# Mutating a minibinder against a DUF3467 domain-containing protein

The target was a DUF3467 domain-containing protein from Rhodospirillales.

Target sequence: MADEQLDEHFVELVSSVSHANGVFRVTLGQQVEAGTTRPVTRLLIPANQLQAVLRGVADGANEIREKLQSQAKDDAKDDGDDGDDKKKTASSRKPAAKK

Starting minibinder sequence: SKIEKYLRAVKILKQLLRLLYKLVKEKAEEYEEYKKEAGEGDVSKEDEEKLKELKEEKKNLKELMKEVAELEKDFQKIYEREKRREEREKKKKQ

Computed backbone of the complex, before any changes:
């Protein structure tokens, strides 16, 4: 059974990145004052997994973008500038409704 | 708003990629300089592999930076569209 109990961190920027011993260290933080940041959390990513991790985040963001663009297209009634009919995938957005 | 959070996340990813690219580029340049000082025929197999890996990572980061720049552009458009919609609804309720 997967463990769903994860800490969550609100971050606004990347404070620093470094690399040592085959591990990238990414420090994420928040802006406290102009020019001053406070570190919040740090990610350690093995170098041979860096691309896979970054790709996963980018792919997730891209999926969200596609959803939002699709929803805006369905909701747009007036700008009317959407003369394309790209319904090719329509598909199969199955509702994942759960009890 | 939710769009604001997504746009912020994409901007963070963009910043991260930029910093990582700079770091990997600098390491690759340091390694190339090291190879020059050691002479062309004296570089070990291990050092050649390290430089090759750094160059490949640099290339991969640059490609991903281009993709994320397009993502940011699209999220920015969605954000601005949502802001206009919210302002219209706000005025209708006055």
């Amino acid at each position: 059974m997967a463990d769903e109990q994860l800490d969550e961190h609100f971050v606004e920027l990347v404070s620093s990145v470094s690399h040592a011993n085959g591990v990238f260290r990414v420090t994420l933080g928040q802006q406290v004052e102009a020019g001053t940041t406070r570190p919040v959390t740090r990610l350690l990513i093995p170098a041979n997994q860096l691309q896979a991790v970054l790709r996963g985040v980018a792919d997730g963001a891209n999926e969200i973008r596609e959803k939002l663009q699709s929803q805006a297209k369905d909701d747009a009634k007036d700008d009317g500038d959407d003369g394309d009919d790209k319904k090719k995938t329509a598909s199969s957005r199955k509702p994942a409704a759960k009890k | 708003s939710k769009i604001e959070k997504y746009l912020r996340a994409v901007k963070i990813l963009k910043q991260l990629l930029r910093l990582l690219y700079k770091l990997v580029k600098e390491k690759a340049e340091e390694y190339e300089e090291y190879k020059k000082e050691a002479g062309e025929g004296d570089v070990s197999k291990e050092d050649e592999e390290k430089l090759k890996e750094l160059k490949e990572e640099k290339k991969n980061l640059k490609e991903l930076m281009k993709e994320v720049a397009e993502l940011e552009k699209d999220f920015q458009k969605i954000y601005e569209r949502e802001k206009r919609r919210e302002e219209r609804e706000k005025k209708k309720k006055q």

All structures and outcomes here were computed, so they are plausible predictions that no measurement has confirmed.

## R8H/L71H

The R8H/L71H design ranked far worse than the starting binder. Arg8, in the binder's first helix, had only grazed target Glu12, while Leu71, in the second helix, had rested against target Ala61, Asn62 and Arg65. With both histidines, the complex could not be modelled reliably. A rigid ring may have fitted poorly against the target helix, although either mutation could have been responsible.

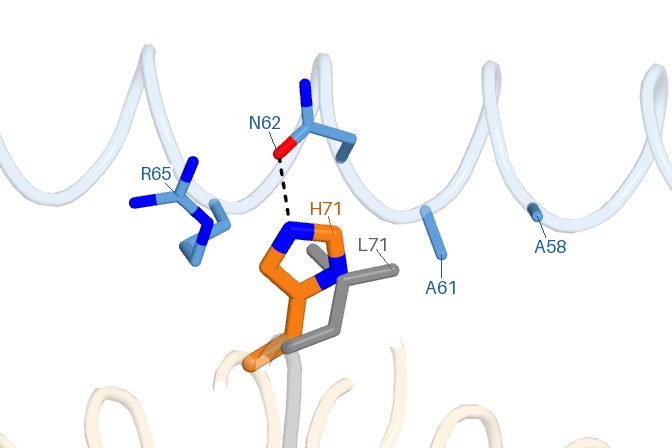
L71H near target Ala58, Ala61, Asn62 and Arg65, with the old side chain gray, the new one orange and target residues blue. Throughout, dashed lines are the polar contacts of just the one model drawn; some don't hold up in repeat predictions, and the text doesn't count them.

## I12V/L61Y

I12V/L61Y was predicted to diminish binding greatly. In the first helix, valine kept the contact that Ile12 had made with target Glu12. In the second, Tyr61 lay against target Gln51, whereas leucine had only brushed target Leu54. Binder Arg8 gained a salt bridge to Glu12, but binder Leu20 lost target Val17 and Leu54, and binder Leu23 lost target Ser18. The pair seemed to have loosened the hydrophobic packing nearby.

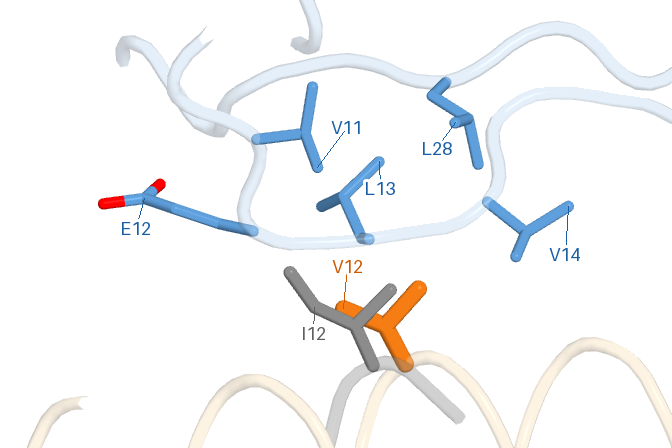
I12V beside target Val11, Glu12, Leu13 and Val14.

## L23A/V24K

By the score, L23A/V24K was far inferior to the running best, still the starting binder. In the first helix, Leu23 had covered target Val17, Ser18, His19 and Phe24, and binder Val24 had touched the same phenylalanine. No trustworthy pose emerged for the mutant. Placing a charged lysine against an aromatic surface could have been costly, but this design did not separate that from the shortening of Leu23.

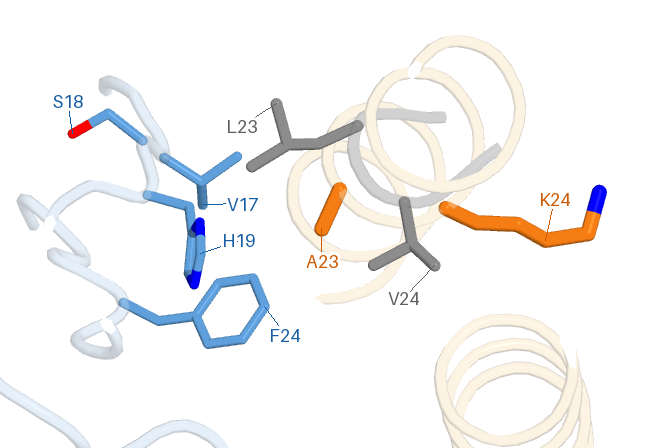
L23A/V24K laid onto the earlier pose, near target Val17, Ser18, His19 and Phe24.

## L16W/K27H

L16W/K27H ranked much worse. Both positions lay in the first helix, where Leu16 had nestled against target strand residues Val14 and Val26, and Lys27 had scarcely reached target His19. The mutant's placement was uncertain. Tryptophan is hydrophobic like leucine but much larger, so crowding was a plausible cause, though the histidine may have contributed.

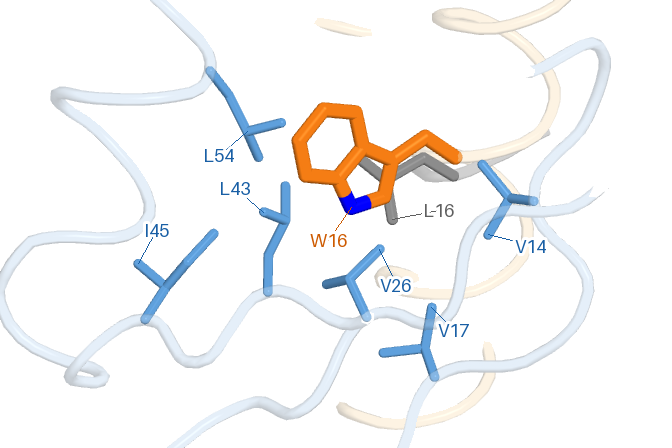
L16W among target Val14, Val17, Val26, Leu43, Ile45 and Leu54.

## L17M/L20W

A large loss of binding was predicted for L17M/L20W. In the first helix, Leu17 had touched target Leu54, and Leu20 had sat among target Val17, Phe24, Leu50 and Leu54, where strands and helix met. The pair left no dependable pose. A site already enclosing leucine probably had little room for tryptophan, but the methionine's share was unknown.

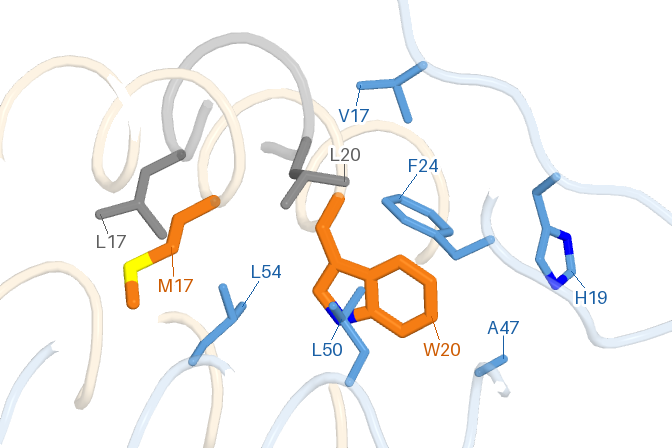
L17M/L20W with target Val17, Phe24, Leu50 and Leu54.

## K27S/F75L

The K27S/F75L design was greatly inferior by the score. First-helix Lys27 had been marginal at target His19, whereas second-helix Phe75 had spread across target Ile64, Arg65 and Leu68. The model could not settle on a complex. Leucine offers less surface than an aromatic ring, which may have mattered more than the serine, although neither was tested alone.

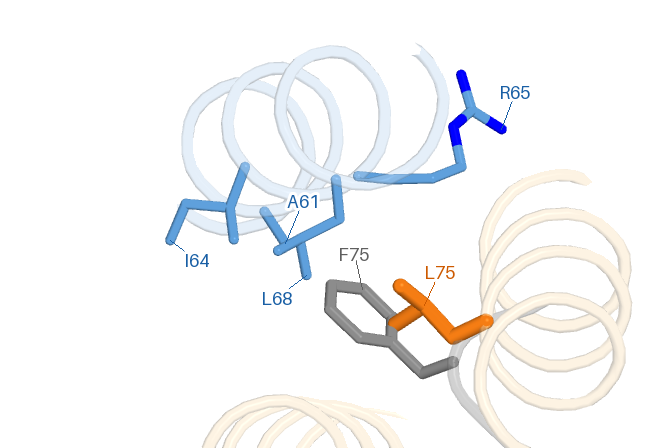
F75L facing target Ala61, Ile64, Arg65 and Leu68.

## L20R/E67I

L20R/E67I ranked far below the running best. In the first helix, Arg20 kept target Phe24 and Leu50 but lost the leucine's contacts with Val17 and Leu54. In the second, Ile67 only skimmed target Arg55, with which glutamate had formed a salt bridge. Neighbouring contacts shifted too, with both gains and losses. Putting a charge in a hydrophobic site and removing a charge pair were both likely penalties.

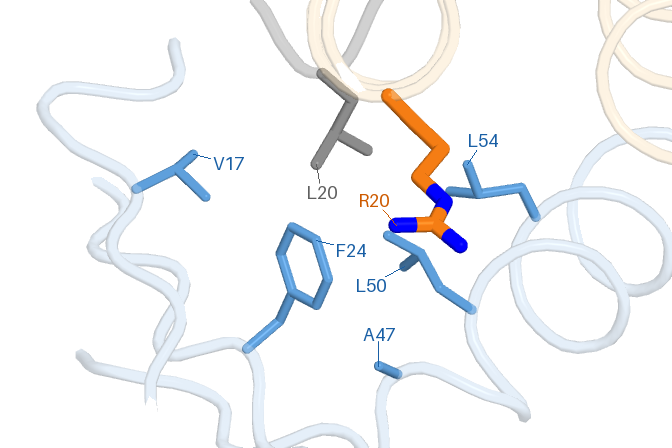
L20R among target Val17, Phe24, Ala47, Leu50 and Leu54.

## E57I/L71S

E57I/L71S, both in the second helix, ranked about level with the running best and was not kept. Glu57 had lightly touched target Leu50 and Gln51, while isoleucine settled against target Phe24. Ser71 replaced leucine's packing on target Ala61, Asn62 and Arg65 with hydrogen bonds to the latter two. Binder Tyr6 also shifted from target Leu68 toward Ala61 and Arg65. A small polar residue was thus tolerated at 71 in this pairing, perhaps because new contacts offset those lost.

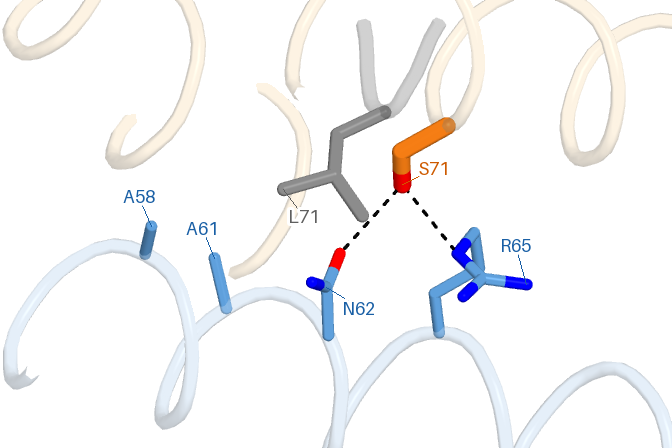
L71S beside target Ala58, Ala61, Asn62 and Arg65.

## L19I/V24Y

Modelled binding fell sharply with L19I/V24Y. In the first helix, Leu19 had lain on target Val14 and Val17, and binder Val24 on target Phe24. The mutant could not be placed with confidence. Isoleucine branches close to the backbone and tyrosine is far bulkier than valine, so either might have spoiled the fit against the strands.

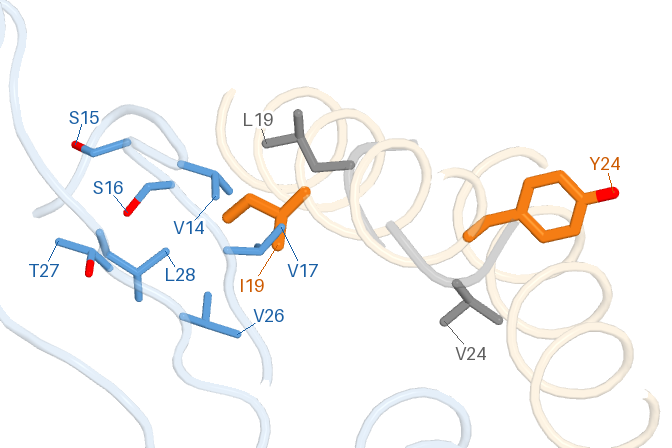
L19I/V24Y laid onto the earlier pose, near target Val14, Ser15, Ser16, Val17 and Val26.

## Q15W

Q15W alone made the design far inferior by the score. Gln15, in the first helix, had both leaned on target Val14 and formed a hydrogen bond to its backbone. With tryptophan, no reliable pose remained. An exposed strand backbone favors a polar partner, and the large ring probably could not reproduce the glutamine's bonding geometry.

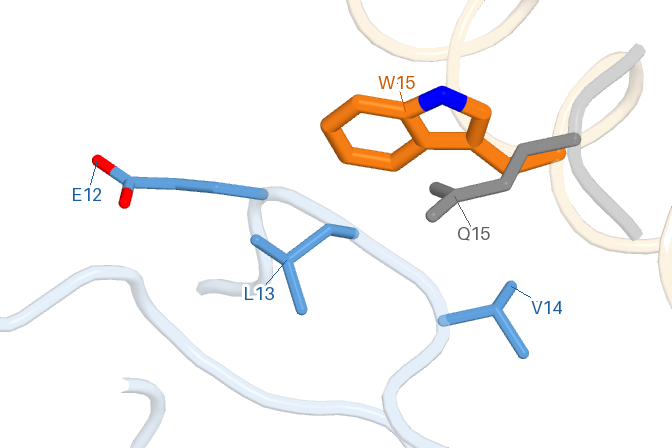
Q15W next to target Glu12, Leu13 and Val14.

## E57D

The E57D design ranked much worse. In the second helix, glutamate had just reached target Leu50 and Gln51, and aspartate made no persistent target contact. Aspartate carries the same charge on a shorter side chain and is less favorable in helices, but such faint contacts did not explain so large a drop.

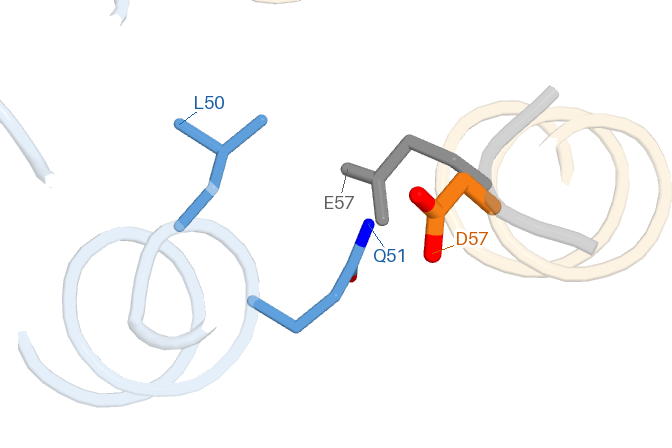
E57D near target Leu50 and Gln51.

## D74R

D74R was predicted to diminish binding severely. Second-helix Asp74 had formed a salt bridge with target Arg65. The new arginine still touched Arg65 but brought two positive charges together, which likely turned attraction into repulsion. Elsewhere, binder Ile3, Leu13 and Leu20 lost contact with target Leu68, Val57 and Leu54, respectively.

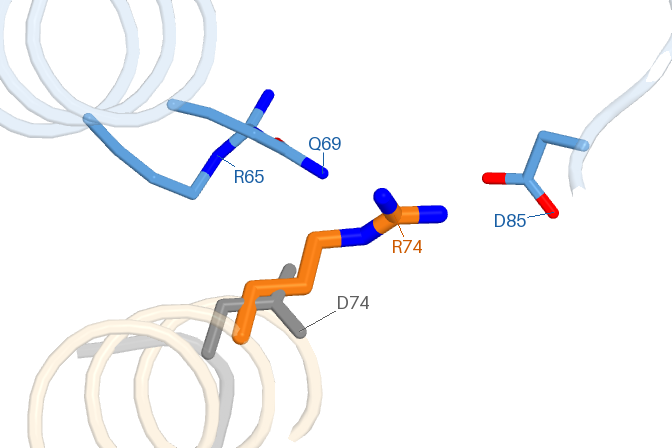
D74R with target Arg65, Gln69 and Asp85.

## D74N

D74N also ranked far worse than the running best. Asparagine, nearly the same size as aspartate, stayed against target Arg65 but could not form the salt bridge. Because even a neutral replacement fared badly, the negative charge itself appeared to be important at this second-helix position.

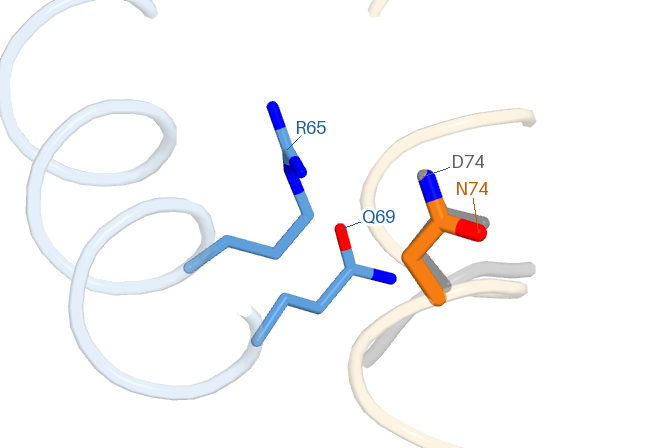
D74N beside target Arg65 and Gln69.

## L16Y/L23I

The score placed L16Y/L23I far below the running best. These first-helix leucines had covered the target strands, Leu16 at Val14 and Val26, and Leu23 at Val17, Ser18, His19 and Phe24. The mutant gave no credible pose. As with tryptophan earlier, an aromatic ring at 16 may have been too large, though both designs carried a second mutation.

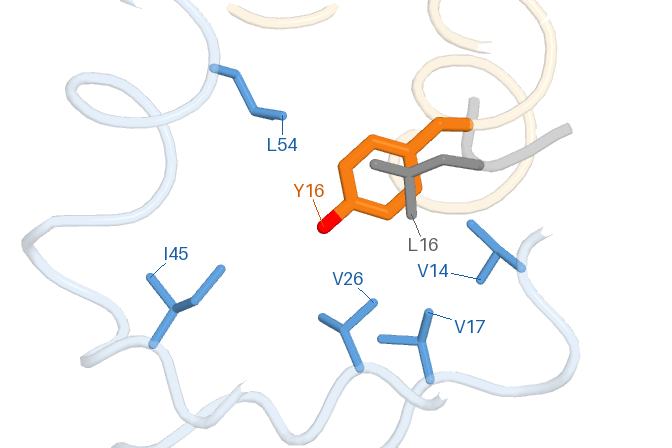
L16Y among target Val14, Val17, Val26, Ile45 and Leu54.

## L64N

L64N was superior by the score and became the running best. In the second helix, Leu64 had rested on target Leu54 and Arg55, whereas asparagine made a hydrogen bond to target Gln51. Binder Glu67 gained a hydrogen bond to target Asn62, while binder Leu13 lost contact with target Ala58. This side of the target helix offered polar partners, which may have suited an amide better than a hydrocarbon.

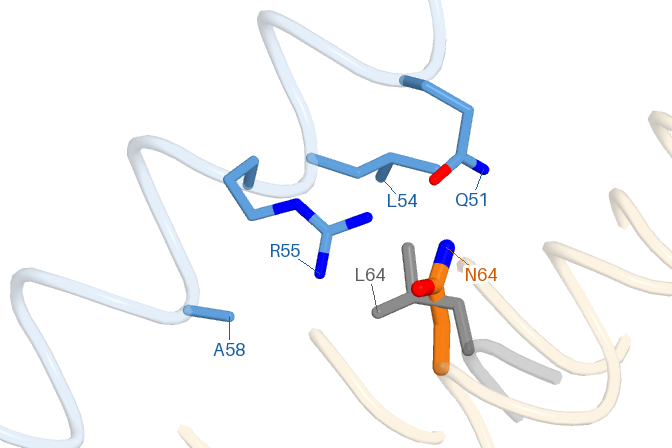
L64N facing target Gln51, Leu54, Arg55 and Ala58.

## I12F/E67N

Added to the L64N binder, I12F/E67N ranked far worse. First-helix Ile12 had touched target Glu12, and second-helix Glu67 had been hydrogen-bonded to target Asn62. The new complex was too uncertain to interpret. Phenylalanine may have crowded the strand, or the shorter, neutral asparagine may have lost the glutamate's reach and charge.

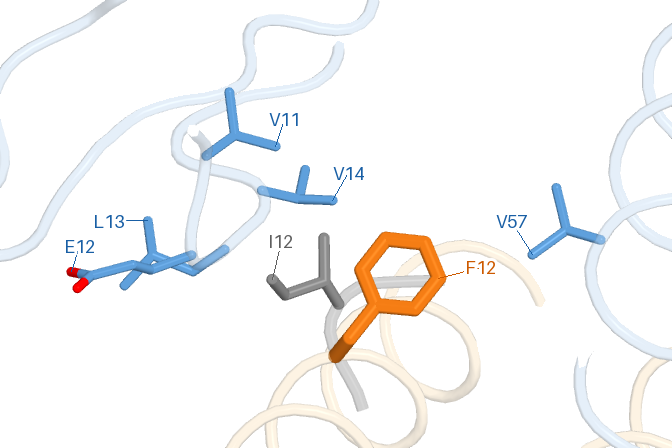
I12F near target Val11, Glu12, Leu13, Val14 and Val57.

## Y6F/L13F

Y6F/L13F was predicted to boost binding over the L64N binder, and both first-helix mutations joined L64N in the running best. Phe6 kept the tyrosine's contacts with target Ile64 and Leu68 without its hydroxyl group. Leu13 had touched only target Val57, but Phe13 spanned Leu54, Val57 and Ala58. Binder Lys27 also gained a hydrogen bond to the backbone of target His19. Broader coverage of the hydrophobic helix face was a plausible reason, though neither mutation was isolated.

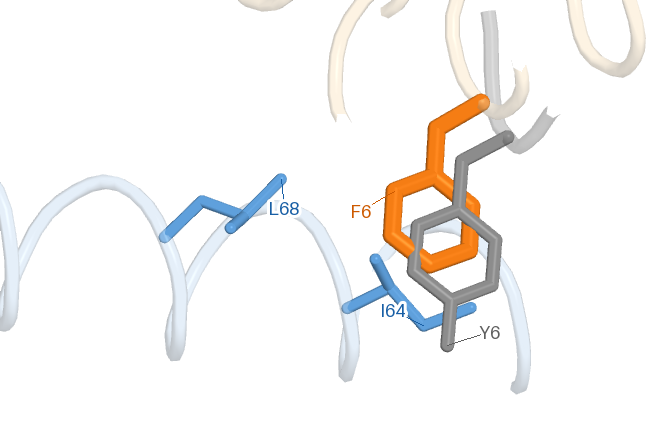
Y6F against target Ile64 and Leu68.

## L23A/K50R

L23A/K50R left the score essentially unchanged from the Y6F/L13F/L64N binder and was not carried forward. First-helix Ala23 only grazed target Val17 and His19, giving up the leucine's broad strand contact. At second-helix position 50, neither lysine nor arginine engaged the target steadily, and binder Arg88 lost a salt bridge to target Asp79. The tolerance of alanine hinted that V24K had caused the earlier L23A/V24K drop, although the binder had since changed.

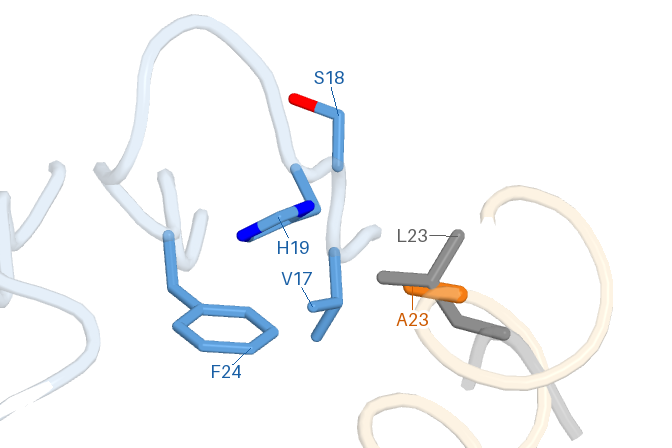
L23A beside target Val17, Ser18, His19 and Phe24.

## The resulting binder

The best design overall carried Y6F/L13F/L64N. It ranked better than the starting binder, and its interface was predicted with confidence.

Final sequence: SKIEKFLRAVKIFKQLLRLLYKLVKEKAEEYEEYKKEAGEGDVSKEDEEKLKELKEEKKNLKENMKEVAELEKDFQKIYEREKRREEREKKKKQ

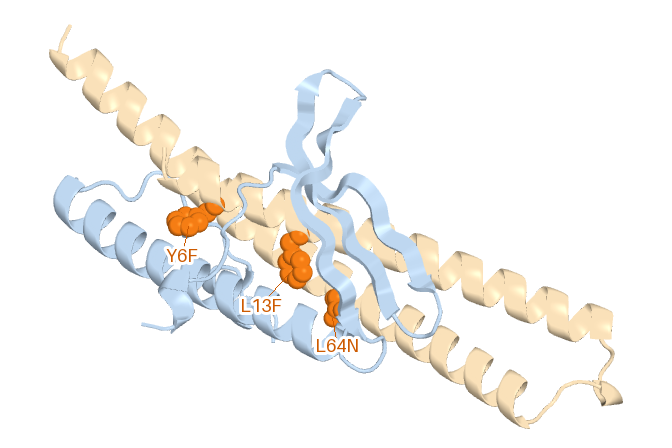
The final complex, with the target pale blue, the binder pale orange and the Y6F/L13F/L64N side chains as orange spheres.

## What the target wanted from a binder

The predictions favored a hydrophobic first helix fitted between the target's strands and helix. Binder Leu16, Leu19, Leu20 and Val24 covered target Val14, Val17, Phe24, Val26, Leu50 and Leu54 with medium-sized aliphatic side chains. Designs with aromatic or charged replacements here ranked far worse, though always with a second mutation. Leu23 made broad contacts but appeared more dispensable. Along the target helix, the favored design used rings, with binder Phe13 on Leu54, Val57 and Ala58, and binder Phe6 and Phe75 on Ile64 and Leu68.

Around this core, the predictions favored matched polar groups: binder Gln15 at the backbone of target Val14, Asn64 at target Gln51, Glu67 at target Arg55 and Asn62, and a negative charge at 74 opposite target Arg65. Binder position 71 accepted leucine or, alongside E57I, serine. The clearest things to avoid, each shown by a single mutation, were tryptophan at 15, aspartate at 57, and neutralizing or reversing the charge of Asp74.